Substitutions in a nanobody against ribosomal RNA small subunit methyltransferase D

The site on this gammaproteobacterial enzyme, ribosomal RNA small subunit methyltransferase D, mixes aliphatic side chains with carboxylates, histidines and amides. A binder has to cover the nonpolar surface while leaving the polar groups either a partner or access to water. All structures and binding effects here are computed, not measured, and may be mistaken.

Target sequence: MKRETCKHKSTAGIRIIGGSLKRSKIEVLNRVGLRPTPNRVRETLFNWLMPFIPGASILDCFAGSGALGLEALSRGAFTCTFVEQDPQIAKHIESNIERFELHTHANLLANDVFEIPDEVVIHADIIFADPPFHYGISQKFLTWVKDKVHQDSRLVIECGKHETLNLEGFEIIKELKTGIDSLHLLRPIS

Starting nanobody: EVQLVESGGGVVQPGGSLRLSCAASGFTLSDYDMYWYRQAAGIERELIATILDNGRILYVDSVKGRFTISRDNSENTMYLQMNSLRAEDTGLYYCARFTLLPTVETYWGQGTLVTVSS

Residues are numbered sequentially along each chain, not by an antibody scheme. The site includes the target's helical residues E119, V120, I122 and H123, strand residues around N107, and a loop spanning K148 to D152.

Trial 1. The starting nanobody receives I57T and L58R in CDR2 and F98L in CDR3. I57 has no stable contact, L58 grazes target I122, V149 and H150, and F98 rests against target E119 and V120. The variant scores far below the start. It cannot be placed reliably on the target, so no contacts reveal which substitution is responsible.

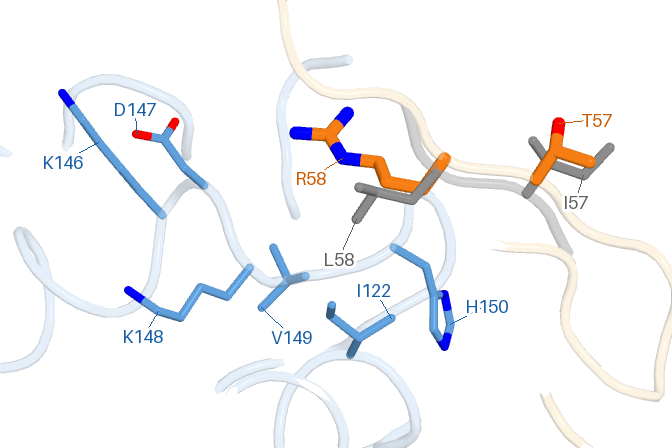
L58R and I57T are overlaid on the earlier pose near target I122 and K146 to H150, with old side chains gray, new ones orange and target residues blue. In every panel, a dashed line is a polar contact in that particular model; the text counts only contacts that most of the models share.

Trial 2. Y35F in CDR1, D53N in CDR2 and F98R are combined. Y35 lies against target E119, D53 skims target H123, and F98 covers target E119 and V120. Predicted affinity falls sharply from the start, and no dependable complex emerges. Putting a charged group beside the target's valine may be costly, but the other substitutions could also contribute.

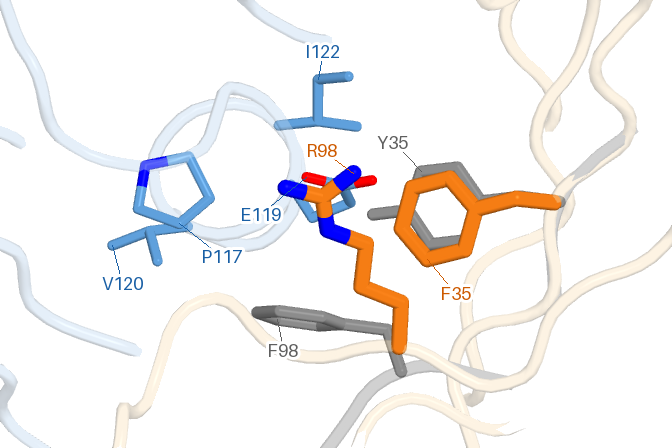
F98R and Y35F are overlaid on the earlier pose beside target P117, E119, V120 and I122.

Trial 3. Y35H and F98N alter the rings facing target E119, while L101Y replaces a CDR3 leucine nestled among target T79, H105, A106 and N107. The combination is predicted to weaken binding greatly, and the start remains the running best. The binding geometry is uncertain; lost ring packing and crowding at binder position 101 are both plausible causes.

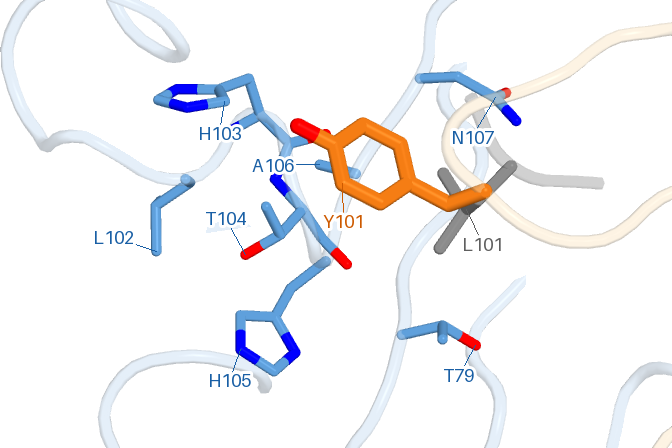
L101Y is overlaid on the earlier pose among target T79, H105, A106 and N107.

Trial 4. I57T and L58R are now joined by T99V in CDR3. Neither I57 nor T99 holds a contact, and L58 only brushes target I122, V149 and H150. The modelled interface improves, and all three substitutions enter the running best. R58 lies along target I122 and K148 and hydrogen-bonds to the backbone of target D147, although new contacts alone do not earn it the credit. Comparison with trial 1 suggests that F98L was the liability there.

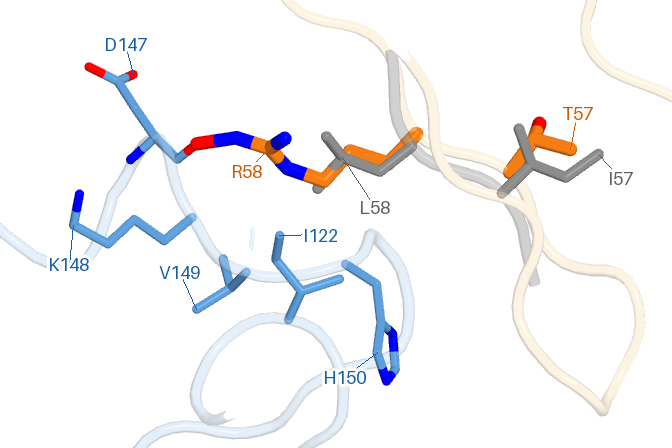
L58R and I57T are shown with target I122 and D147 to H150.

Trial 5. R58Q removes the charge from the binder residue that meets target I122, K148 and the D147 backbone. Predicted affinity is essentially unchanged, and the running best keeps R58. Q58 settles against target H150 instead, suggesting that arginine's charge and hydrogen bond bring little net advantage.

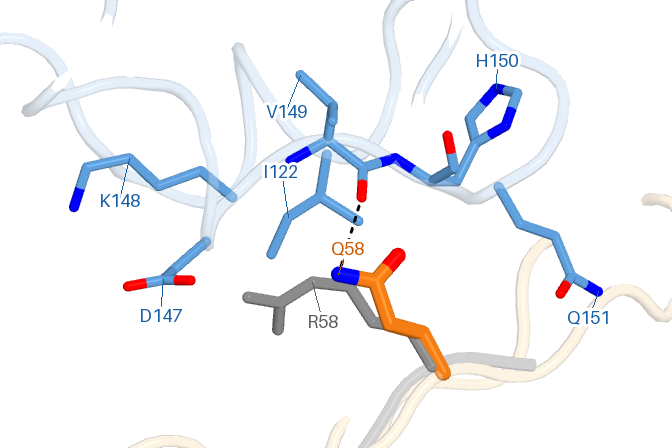
R58Q is shown with target I122 and D147 to Q151.

Trial 6. D33G deletes a CDR1 side chain that hydrogen-bonds to target H123. The variant scores below the running best and is set aside. G33 makes no lasting contact. Elsewhere, binder R58 gains a hydrogen bond to the backbone of target V149, and binder D61 approaches the like-charged target D147. The missing histidine partner probably matters, perhaps compounded by that repulsion.

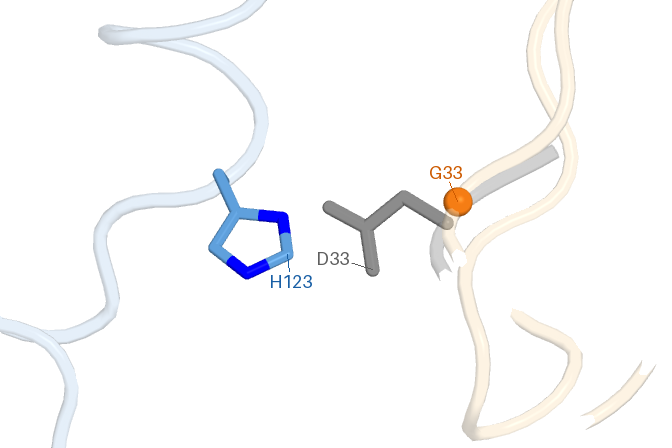
D33G is shown with target H123.

Trial 7. CDR2 takes T50R, R56Y and R58M. T50 grazes target I122, R56 forms a salt bridge with target D152, and R58 meets target I122, K148 and D147. The modelled interface deteriorates, so none is kept. R50 leans on I122, Y56 touches and hydrogen-bonds to D152, and M58 lies against target V149 and H150. Trading an ion pair for a neutral hydrogen bond may explain the decline, though that substitution is not isolated.

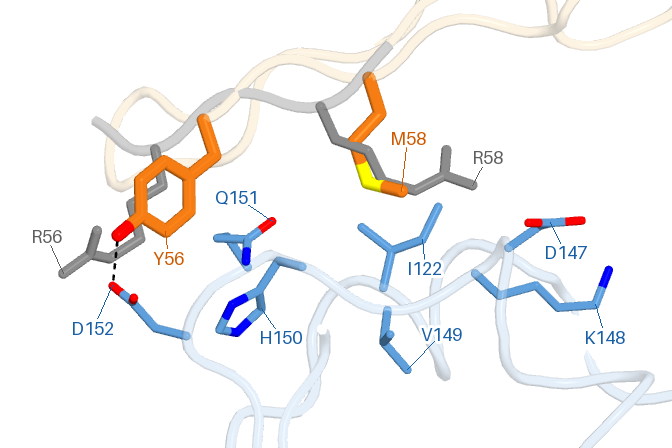
R58M and R56Y appear beside target I122 and D147 to D152.

Trial 8. T106S removes a methyl group from a CDR3 residue that only just reaches target E119. Predicted affinity falls far below that of the running best, which retains threonine. No reliable bound arrangement is found, and the faint original contact does not explain so large an effect.

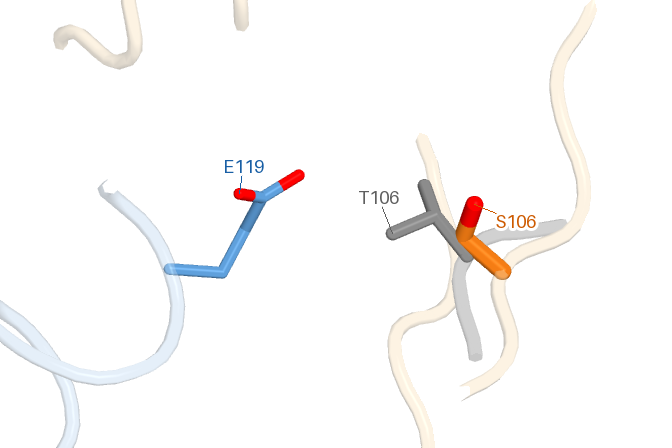
T106S is shown with target E119.

Trial 9. F98Y, L101S and P102N are made together in CDR3. F98 covers target E119 and V120, L101 sits against target T79 and H105 to N107, and P102 skims target N107. This variant scores far below the running best and has no trustworthy placement. Serine may give up nonpolar packing, the added ring hydroxyl may fit poorly, or losing proline may loosen the loop.

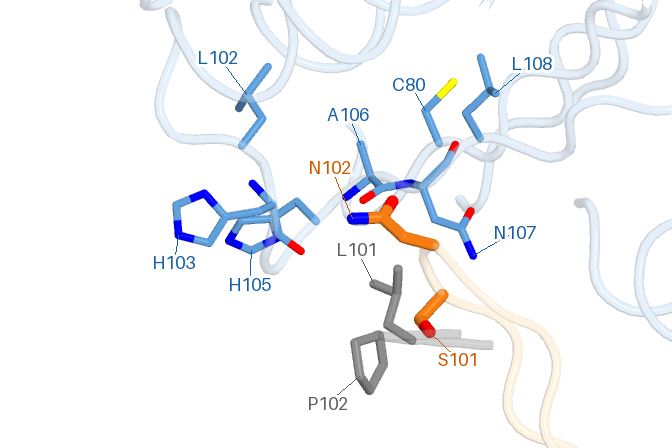
L101S and P102N are overlaid on the earlier pose near target H105, A106 and N107.

Trial 10. T106L puts a larger, nonpolar side chain where the binder's threonine grazes target E119. The substitution is predicted to strengthen binding and joins the running best. L106 now presses against E119, and binder P102 gains a backbone hydrogen bond to target N107. Serine, threonine and leucine rank in order of nonpolar bulk, suggesting a benefit from covering the glutamate's methylene groups or supporting the CDR3 conformation.

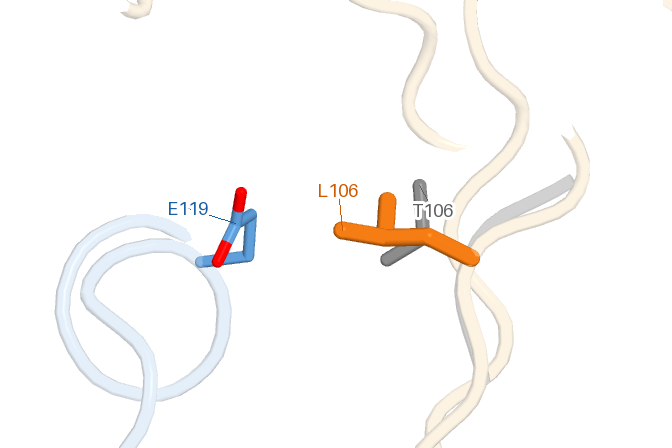
T106L is shown with target E119.

Trial 11. F98V replaces the binder ring that now spans target E119, V120 and H123. Predicted affinity falls steeply, and the running best keeps F98. The variant cannot be positioned with confidence. This lone substitution shows that the position matters in the model, probably because valine is too short to cover the same helical surface.

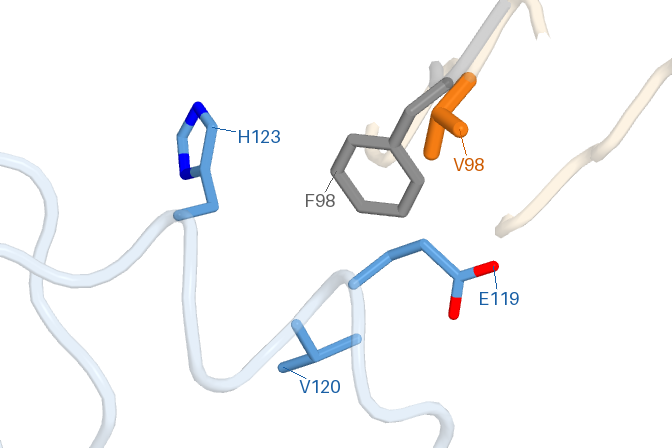
F98V is shown with target E119, V120 and H123.

Trial 12. T103R introduces a long, charged side chain at a CDR3 position that brushes target N107. The variant scores about level with the running best and is not adopted. R103 finds no persistent partner and presumably points into solvent.

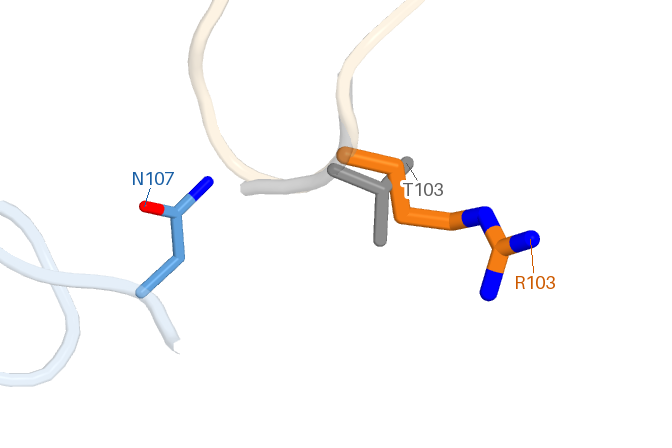
T103R is shown with target N107.

Trial 13. D33N accompanies the CDR3 substitutions L100M and P102E. D33 touches and hydrogen-bonds to target H123, while L100 and P102 make backbone hydrogen bonds to target N107. The modelled interface deteriorates severely, leaving the running best unchanged. With no credible complex to inspect, the cause is unresolved. Backbone bonds depend on loop shape, which replacing proline could disturb.

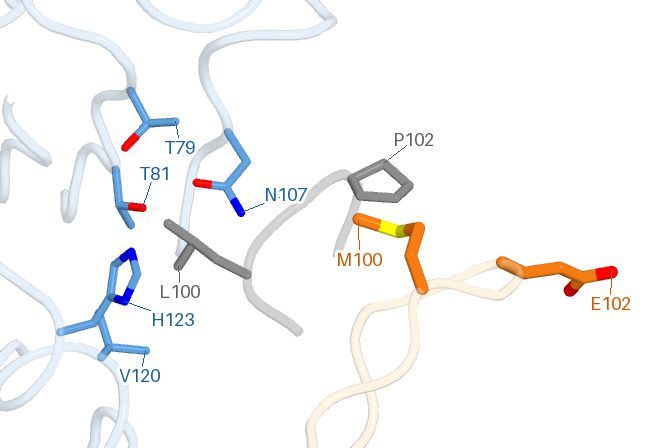
L100M and P102E are overlaid on the earlier pose near target T79, T81, N107, V120 and H123.

Trial 14. R58L restores the binder's original leucine in place of the arginine contacting target I122, K148 and the D147 backbone. Predicted affinity rises, and this becomes the running best. L58 keeps only the I122 contact, and binder P102 loses its backbone bond to target N107. Leucine may cover the isoleucine without the cost of ordering and desolvating arginine. The gain in trial 4 therefore probably owes more to I57T, T99V or both, although T106L has since changed the background.

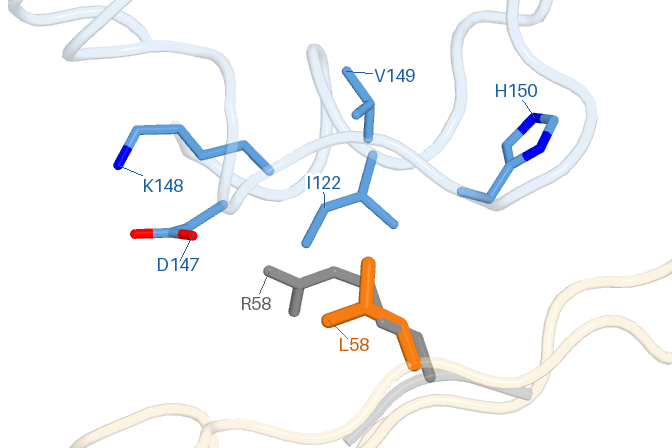
R58L is shown with target I122 and D147 to H150.

Trial 15. L58Y puts an aromatic ring where the binder's leucine rests on target I122. The substitution is predicted to weaken binding, so L58 stays. Y58 lies against target H150 and hydrogen-bonds to target D152. Binder Y35 picks up I122, but binder L52 loses H150 and binder L100 loses target V120. The bulkier ring seems to shift the interface, sacrificing more packing than its hydrogen bond repays.

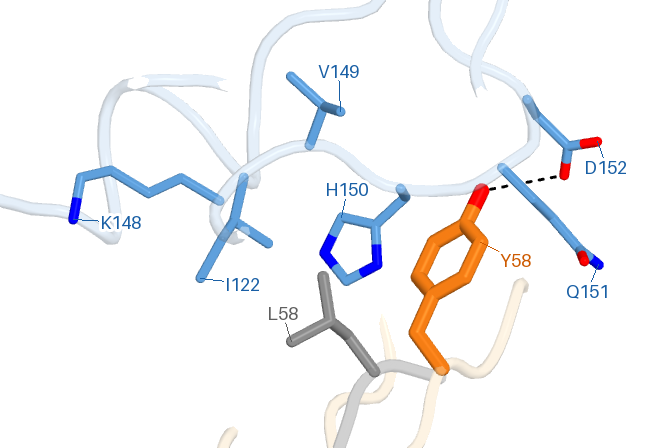
L58Y is shown with target I122 and K148 to D152.

The best design overall comes from trial 14. It carries I57T, T99V and T106L and scores far above the start.

Final nanobody: EVQLVESGGGVVQPGGSLRLSCAASGFTLSDYDMYWYRQAAGIERELIATILDNGRTLYVDSVKGRFTISRDNSENTMYLQMNSLRAEDTGLYYCARFVLLPTVELYWGQGTLVTVSS

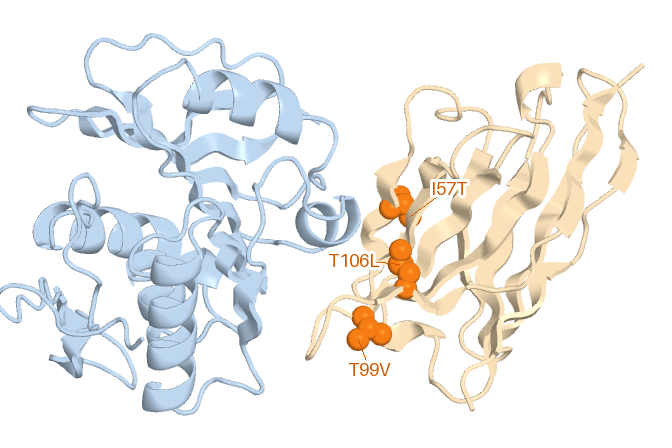
The whole final complex shows the target in pale blue and the binder in pale orange, with side chains that differ from the start as orange spheres.

The predictions favor a binder that covers the target's helical patch with aromatic and aliphatic side chains. Binder F98 spans target E119, V120 and H123, and every variant replacing it scores far lower, although only valine is tried alone. Binder Y35 and L106 flank E119 while framework Y37 hydrogen-bonds to it. Binder L100 and V104 cover V120, and leucine is the preferred residue at binder position 58, against target I122. Binder T57 and V99 make no steady contact, so any benefit from them is probably indirect.

Around that patch, the favored design keeps binder D33 as a hydrogen-bond partner for target H123 and a positive charge, binder R56, opposite target D152. Binder L52 rests on target H150, binder L101 sits among target T79 and H105 to N107, and binder L100 makes a backbone hydrogen bond to N107. Of these binder positions, only 33 is tested alone. The predictions argue against shrinking the binder's side chains at 33, 98 or 106, and against exchanging leucine at 58 for a larger residue merely to add a hydrogen bond.